Student: An arginine stands out amid the hydrophobic side chains of this site on a bacterial ArsR family transcriptional regulator.

The target sequence is: MIEKVIQALSEPKRREILQLVYEKELTSSSIASNFEISAPAISQHLKVLEGAGLVIVRKEGTKRYYGFKKEGFAELKQFIDHF

The starting minibinder is: DLEEAIEAAKESALRVLERKAEELRRRAPGGPERREVERKARRAMKLAPLFLDELEKEIKKQAKKNGGQPDPEEIKRIMEDHAGEIFDLVFTIL

The predicted pose of the binder on its target:
Amino acid sequence: MIEKVIQALSEPKRREILQLVYEKELTSSSIASNFEISAPAISQHLKVLEGAGLVIVRKEGTKRYYGFKKEGFAELKQFIDHF
Amino acid sequence: DLEEAIEAAKESALRVLERKAEELRRRAPGGPERREVERKARRAMKLAPLFLDELEKEIKKQAKKNGGQPDPEEIKRIMEDHAGEIFDLVFTIL
């Protein structure tokens, strides 16, 4: 699935989202407040990141928190270390 | 032609990465820190072609849709900027 990870990381906005959630879990609305693009666009970026396995979603009550998923980078790291 | 411009841009982007890596190597204080910089630089150099290939696909798609070739200097700038962003990604996340 390395292609899926490469495609997810090729978009600058998705890399920025990953940096935001690297230190702390955030809701989608909190993430969206950091950008000048629409909330639906942020939601689509989050779906791509989740589909690539690069973020983890944790439900707490009625809220969804997005966090960095370190394990999602394992295939990419194996590729790098193999070459 | 477009293919030549893209390949030249990729080569230029990889040279930018190598220069960034060399600068960090020179600034590393000592053995363990220098080894970490070397490891991350190697990762960035291995990853960059994958991301540049993906960007190439997008450039070709846009050129086909628009019926013309982008300016070779703009292709170069786009590729170099993209490589710099991937370098930063490796050094902040990987």
């Amino acid at each position: 699935m390395i292609e899926k990870v490469i495609q997810a990381l090729s978009e600058p906005k998705r890399r920025e989202i990953l940096q935001l959630v690297y230190e702390k879990e955030l809701t989608s609305s909190s993430i969206a407040s950091n950008f000048e693009i629409s909330a639906p666009a942020i939601s689509q970026h989050l779906k791509v990141l989740e589909g690539a396995g690069l973020v983890i979603v944790r439900k707490e009550g009625t809220k969804r928190y997005y966090g960095f998923k370190k394990e999602g980078f394992a295939e990419l790291k194996q590729f790098i270390d193999h070459f | 032609d477009l293919e030549e411009a893209i390949e030249a841009a990729k080569e230029s982007a990889l040279r930018v990465l190598e220069r960034k890596a060399e600068e960090l190597r020179r600034r590393a204080p000592g053995g363990p820190e220098r080894r970490e910089v070397e490891r991350k630089a190697r990762r960035a150099m291995k990853l960059a072609p994958l991301f540049l290939d993906e960007l190439e696909k997008e450039i070709k798609k846009q050129a086909k849709k628009n019926g013309g070739q982008p300016d070779p200097e703009e292709i170069k700038r786009i590729m170099e900027d993209h490589a710099g962003e991937i370098f930063d990604l490796v050094f902040t996340i990987l």

How do they fit together?

Tutor: All structures and outcomes here come from computation, not measurement. That arginine, the target's Arg15, meets the binder's helix 3, while helix 2 lies against the target's Ile6, Leu9, Leu76 and Ile80. Each trial mutates the best binder so far, the template, and the partners a binder residue touches are always the target's.

Student: The first trial changes phenylalanine 51 to tyrosine in helix 2 and leucine 89 to phenylalanine in helix 3. Phe51 touches Ile6, Leu9 and Ser10, and Leu89 touches Arg15. Does this strengthen or weaken the complex?

Tutor: It strengthens the predicted complex and becomes the template. Phe89 spans Leu9, Arg15, Leu18 and Gln19, while Tyr51 only grazes Ile6. The broad ring at 89 probably covers more nonpolar surface, though the mutations aren't tested separately.

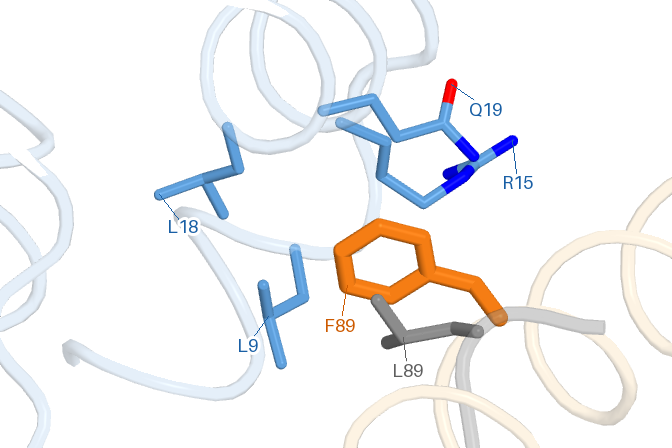
Leucine 89 to phenylalanine, with the old side chain gray, the new one orange, and the target's Leu9, Arg15, Leu18 and Gln19 blue. These views use one predicted model apiece and draw its polar contacts as dashes; the text follows the consensus of the predictions, so the two can differ.

Student: Would changing that grazing tyrosine 51 to methionine make binding worse or better?

Tutor: Better, by prediction, and it is carried forward. Met51 reaches Leu9, and the binder's Glu54 picks up Ser10. A flexible nonpolar chain may fit here more easily than a rigid ring with a hydroxyl.

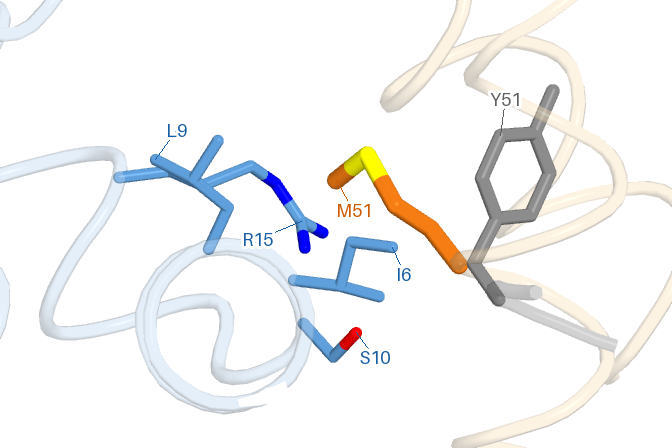
Tyrosine 51 to methionine, beside the target's Ile6, Leu9, Ser10 and Arg15.

Student: Take arginine 43 to asparagine with phenylalanine 89 to asparagine. Arg43, in helix 2, touches Lys77 and Ile80 and forms a salt bridge with Asp81; Phe89 covers the patch around Leu18. Is this at least as good as the template?

Tutor: No, it is predicted to fall far short. No reliable bound arrangement emerges, so new contacts are unknown. Short polar side chains probably replace neither the charge nor the ring.

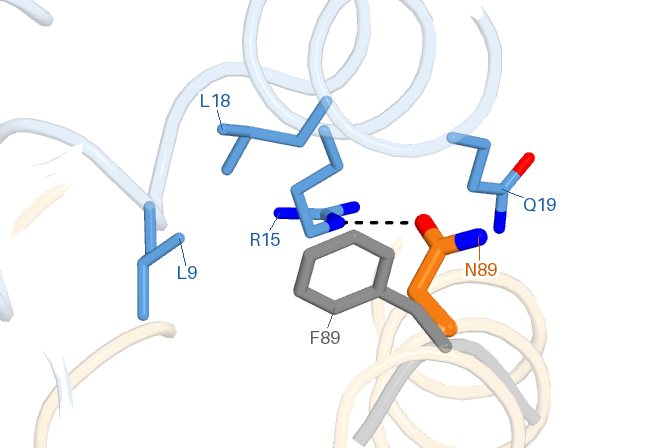
Phenylalanine 89 to asparagine, with the target's Leu9, Arg15, Leu18 and Gln19.

Student: In helix 2, Arg43 pairs with Asp81, and Glu54 rests against Gln7 and Ser10. Is arginine 43 to aspartate with glutamate 54 to isoleucine a gain, a loss or neutral?

Tutor: A large predicted loss. Ile54 adds Ile6, and Asp43 bridges to Lys77 but sits near the negative Asp81. Trading attraction for repulsion there may outweigh the new contacts.

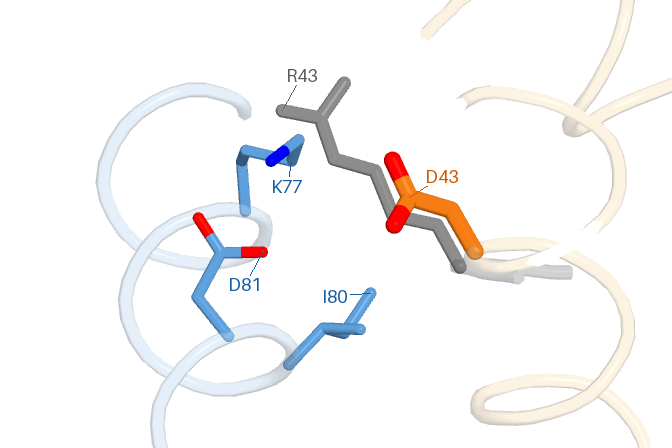
Arginine 43 to aspartate, near the target's Lys77, Ile80 and Asp81.

Student: What about arginine 43 to serine, phenylalanine 89 to valine and leucine 94 to lysine? The first two face Asp81 and the Leu18 patch, and Leu94, in the binder's terminal loop, touches Phe73, Leu76 and Lys77. Stronger or weaker?

Tutor: Much weaker in the prediction, with no trustworthy placement of the binder. Removing a salt bridge, shrinking the ring and putting a charge against hydrophobic residues could each contribute.

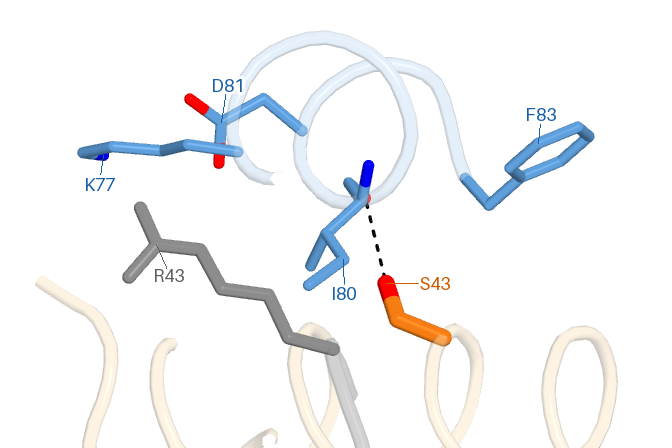
Arginine 43 to serine, with the target's Lys77, Ile80, Asp81 and Phe83.

Student: Leu50 in helix 2 touches Ile6 and Phe83, and Glu85 in helix 3 pairs with Arg15. Would leucine 50 to tyrosine with glutamate 85 to asparagine be worse or better?

Tutor: Far worse, as modelled. Tyr50 meets Ile6 and Phe79, the binder's Leu47 loses Ile80, and Asn85 offers Arg15 a hydrogen bond instead of a salt bridge. Both lost charge and disturbed packing are plausible causes.

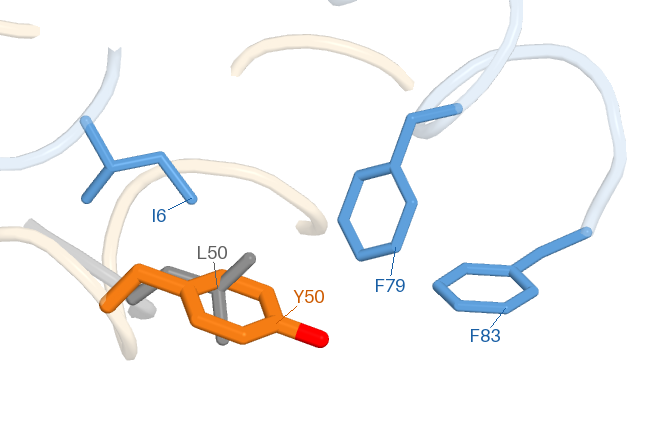
Leucine 50 to tyrosine, beside the target's Ile6, Phe79 and Phe83.

Student: Consider arginine 43 to lysine, at the Asp81 bridge, with phenylalanine 89 to lysine, on the Leu18 patch. Does that clear the template's bar?

Tutor: No, predicted binding falls far below it, and the binder's position is uncertain. Position 43 stays positive, but Lys89 would bring a charge near leucines and the positive Arg15, which is probably unfavorable.

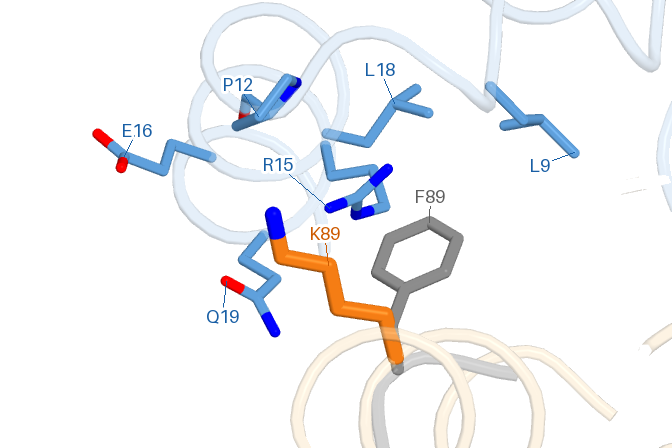
Phenylalanine 89 to lysine, laid onto the template's pose, near the target's Leu9, Arg15, Leu18 and Gln19.

Student: In helix 3, Ile86 brushes Arg15, while Phe89 touches Leu9, Arg15, Leu18 and Gln19. How would you label isoleucine 86 to serine with phenylalanine 89 to leucine?

Tutor: A large computed loss. Ser86 still brushes Arg15, but Leu89 reaches only Arg15 and Gln19. Uncovering the target's leucines seems the likelier cause, though serine, a poorer helix former, may share the blame.

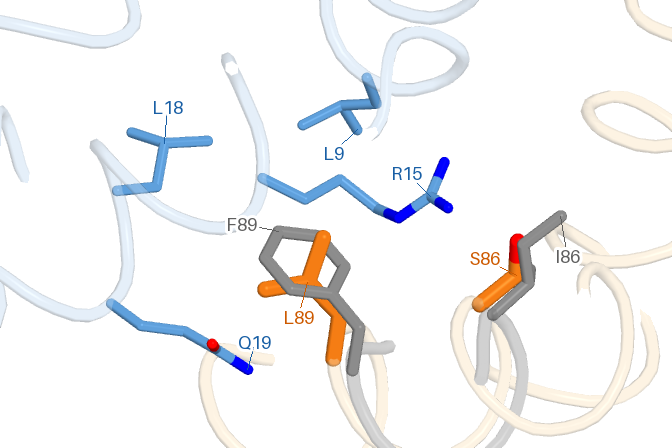
Phenylalanine 89 to leucine and isoleucine 86 to serine, with the target's Leu9, Arg15, Leu18 and Gln19.

Student: Asp1, in the binder's opening loop, has no lasting partner, and Glu54 touches Gln7 and Ser10. Does aspartate 1 to serine with glutamate 54 to valine strengthen or weaken the complex?

Tutor: Neither, by prediction, so the template stays. Ser1 remains out of steady contact and Val54 keeps the same partners, suggesting that this spot doesn't require a charge.

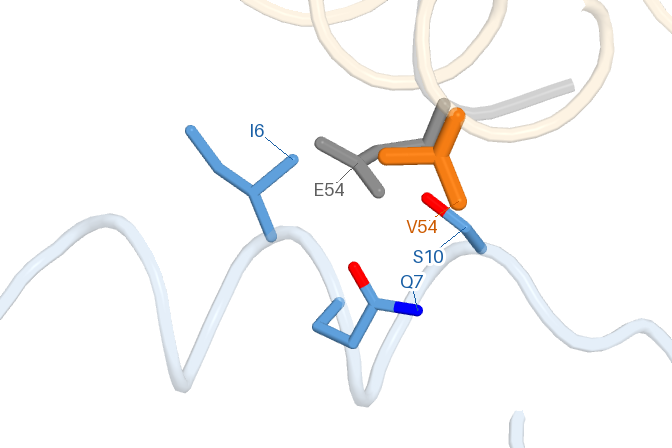
Glutamate 54 to valine, beside the target's Ile6, Gln7 and Ser10.

Student: Now glutamate 54 to valine, at Gln7 and Ser10, comes with alanine 5 to proline and histidine 82 to glutamate. Ala5 in helix 1 has no steady partner, and His82 in helix 3 skims Pro12 and Arg15. Worse or better?

Tutor: Better in the prediction, and all three enter the template. Glu82 joins the binder's Glu85 in bridging to Arg15. Val54 keeps its partners and Pro5 finds none, so the added charge pairing is the likeliest explanation, although it isn't isolated.

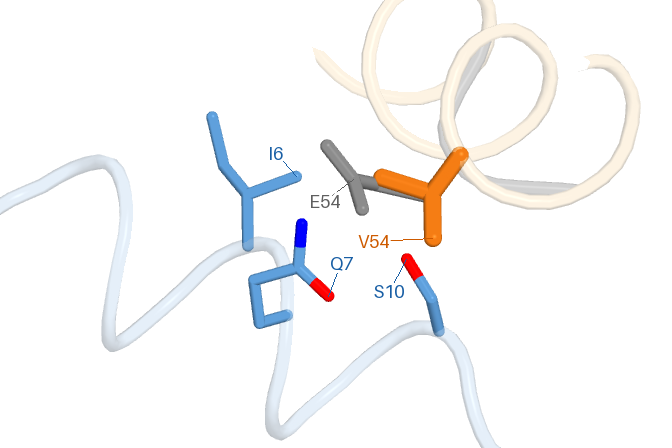
Glutamate 54 to valine, with the target's Ile6, Gln7 and Ser10.

Student: Arg43 bridges to Asp81, and Glu85 to Arg15. Does arginine 43 to serine with glutamate 85 to histidine at least match the template?

Tutor: No, it is expected to bind far less well. Ser43 retains only Ile80, and His85 hardly reaches Arg15. Salt bridges vanish at both ends of the site, which probably explains the drop.

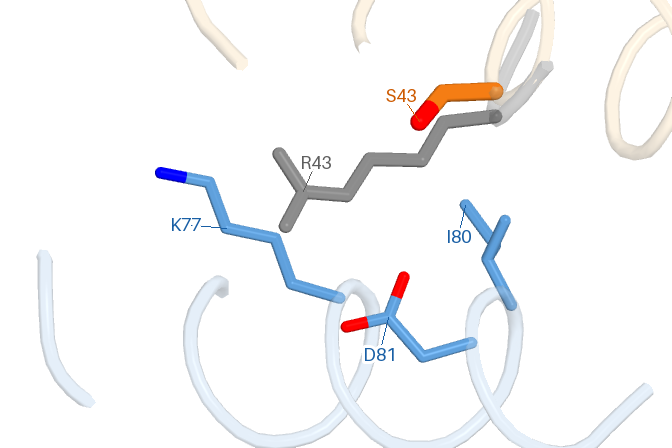
Arginine 43 to serine, near the target's Lys77, Ile80 and Asp81.

Student: The terminal Leu94 touches Phe73, Leu76 and Lys77. Is leucine 94 to phenylalanine a gain, a loss or neutral?

Tutor: A predicted loss. Phe94 keeps the same partners, so the contacts don't explain it. The flat ring may simply fit less comfortably.

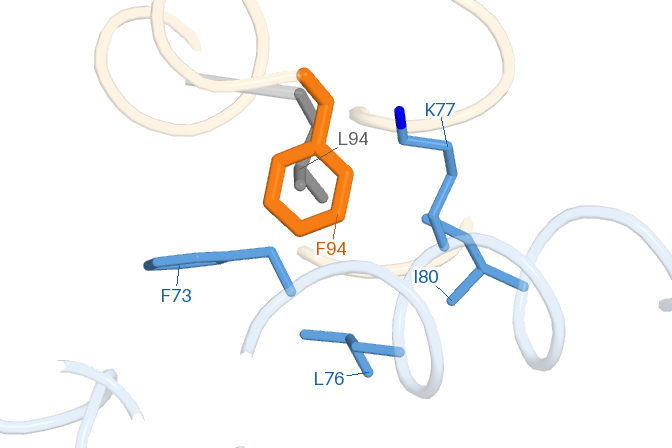
Leucine 94 to phenylalanine, beside the target's Phe73, Leu76, Lys77 and Ile80.

Student: Arg43 lies along Lys77 and Ile80 and pairs with Asp81. Does arginine 43 to lysine alone strengthen or weaken binding?

Tutor: It greatly weakens modelled binding. Lys43 keeps Ile80 and the salt bridge but loses Lys77. Farther off, the binder's Met51, Val54 and Phe89 lose contacts while Leu47 and Leu50 gain some. Charge alone seems insufficient; arginine's reach and broad tip may help seat the binder.

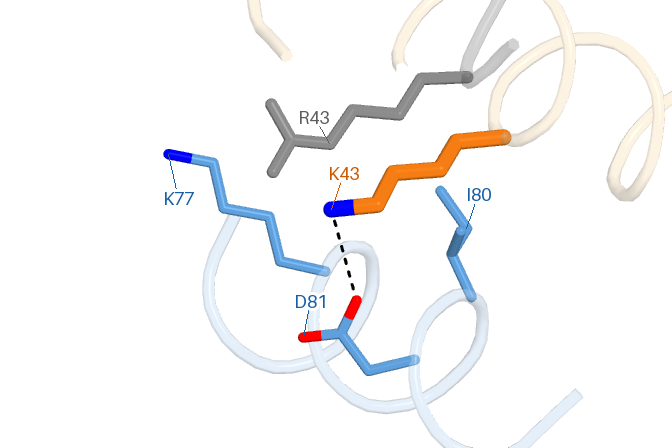
Arginine 43 to lysine, with the target's Lys77, Ile80 and Asp81.

Student: In helix 3, Phe89 covers the Leu18 patch, and Ile93 touches Tyr22, Phe68 and Phe73. Would phenylalanine 89 to leucine with isoleucine 93 to valine be worse or better?

Tutor: Far worse, as computed. Leu89 misses Leu18 and Gln19, and Val93 retains only Phe73. Both remain hydrophobic but appear too small to cover this surface.

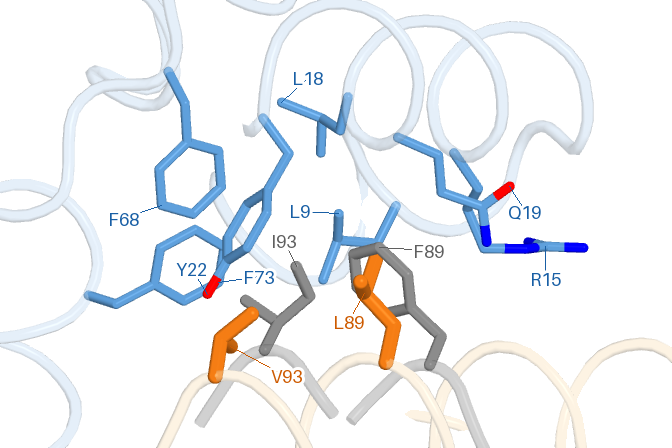
Phenylalanine 89 to leucine and isoleucine 93 to valine, with the target's Leu18, Gln19, Tyr22, Phe68 and Phe73.

Student: Glu82 pairs with Arg15, and Leu94 touches Phe73, Leu76 and Lys77. Does glutamate 82 to lysine with leucine 94 to aspartate measure up to the template?

Tutor: No, it falls far short in the prediction, which yields no dependable complex. Lys82 would presumably repel Arg15, and Asp94 would put a charge on a largely nonpolar patch.

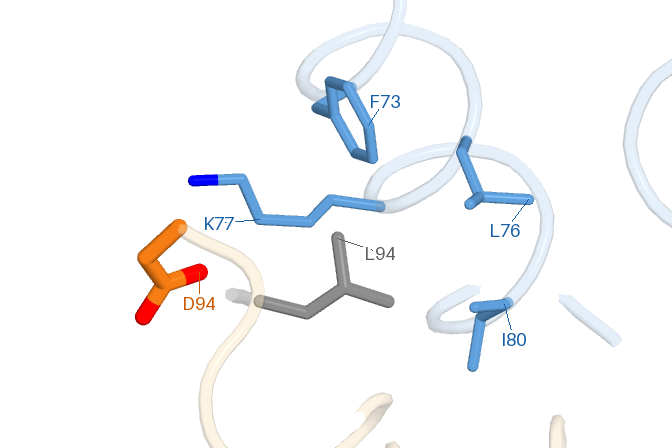
Leucine 94 to aspartate, laid onto the template's pose, near the target's Phe73, Leu76, Lys77 and Ile80.

Student: Lys46 in helix 2 touches Ile80 and Phe83 and hydrogen-bonds to their backbone, while Ile86 brushes Arg15. Which label fits lysine 46 to leucine with isoleucine 86 to alanine?

Tutor: A predicted gain, and both are carried forward. Leu46 rests on Ile80, and Ala86 has no steady partner. The binder's Arg42 now hydrogen-bonds to the backbone of Phe83, and Met51 reaches Arg15. Those contacts may compensate for the lost ones, and both new residues suit helices, but neither can be credited alone.

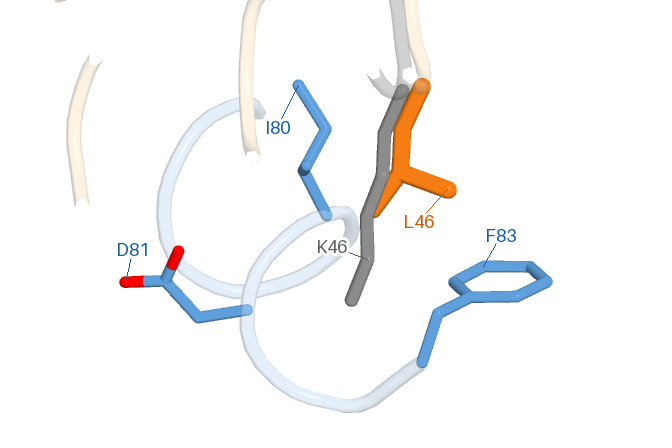
Lysine 46 to leucine, beside the target's Ile80, Asp81 and Phe83.

Student: Leu47 in helix 2 touches Leu76 and Ile80. Does leucine 47 to phenylalanine make the complex stronger or weaker?

Tutor: Much weaker, by prediction. Phe47 adds Leu9, but Arg42 loses its hydrogen bond, Leu50 loses Ile6 and Met51 loses Arg15. The ring probably wedges its neighbors out of place.

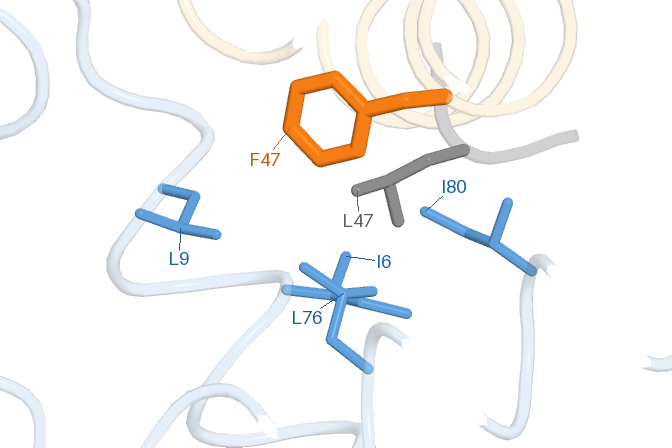
Leucine 47 to phenylalanine, among the target's Ile6, Leu9, Leu76 and Ile80.

Student: Thr92 in helix 3 makes no lasting contact with the target. Would threonine 92 to isoleucine be worse or better?

Tutor: Neither; predicted binding is about the same, and the template stays. Ile92 finds no partner either, so its extra hydrophobic surface probably goes unused.

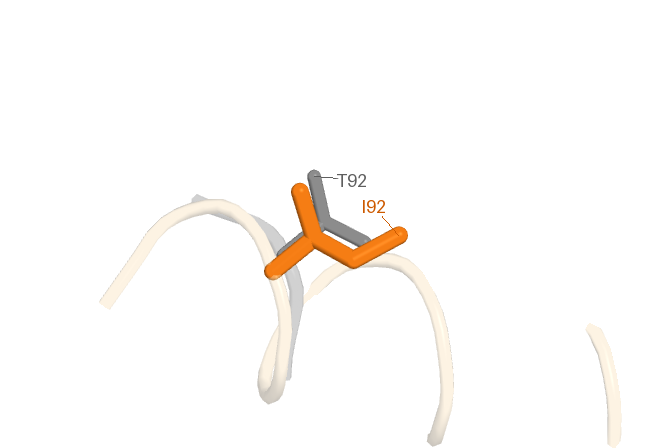
Threonine 92 to isoleucine, with no target residue close enough to draw.

Student: Val54 touches Gln7 and Ser10, Glu82 pairs with Arg15, and Leu94 touches Phe73 and Leu76. Do valine 54 to proline, glutamate 82 to tryptophan and leucine 94 to isoleucine together clear the template's bar?

Tutor: No, they are predicted to miss it by far. Pro54 keeps only Ser10, Trp82 trades the salt bridge for contact with Pro12, and Ile94 swaps Leu76 for Lys77. The lost bridge may matter, and proline may also distort helix 2.

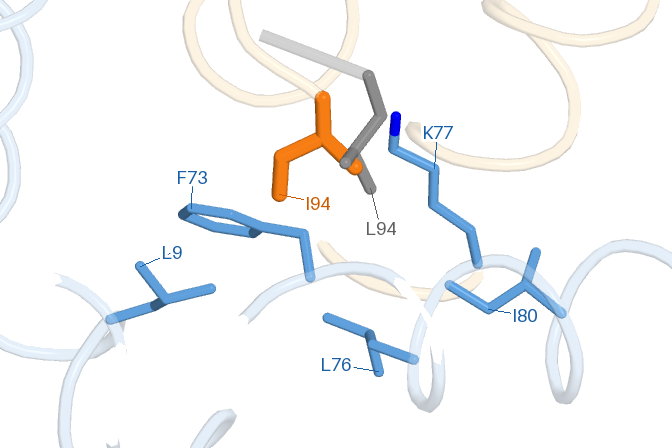
Leucine 94 to isoleucine, with the target's Phe73, Leu76, Lys77 and Ile80.

Student: Which design is best overall?

Tutor: The template carrying Pro5, Leu46, Met51, Val54, Glu82, Ala86 and Phe89. It is predicted to bind far better than the start, with a confidently modelled interface.

Its sequence is: DLEEPIEAAKESALRVLERKAEELRRRAPGGPERREVERKARRAMLLAPLMLDVLEKEIKKQAKKNGGQPDPEEIKRIMEDEAGEAFDFVFTIL

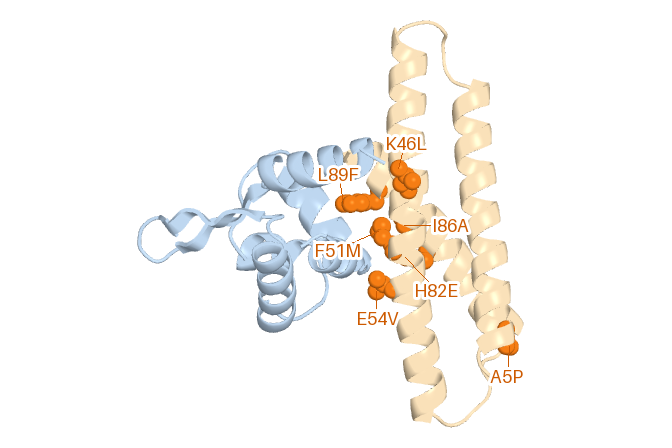
The final complex, with the target pale blue, the binder pale orange and side chains that differ from the start as orange spheres.

Student: So what does this target want from a binder?

Tutor: The predictions favor a closely fitted hydrophobic face flanked by salt bridges. At one end, the binder's Glu82 and Glu85 pair with the target's Arg15. At the other, the binder's Arg43 pairs with the target's Asp81, where even lysine substitutes poorly, and Arg42 reaches the target's backbone.

Between them, the favored binder has a ring at 89, isoleucine at 93 against the target's aromatic residues, flexible methionine at 51, and leucines at 46, 47, 50 and 94. Position 54 accepts glutamate or valine, 86 can be small, and 92 seems to matter little.

The predictions disfavor phenylalanine at 47 or 94. Less certainly, because those mutations come in combinations, they also argue against smaller or polar residues at 89, shortening 93, losing the acids at 82 or 85, a charge at 94, and proline within helix 2.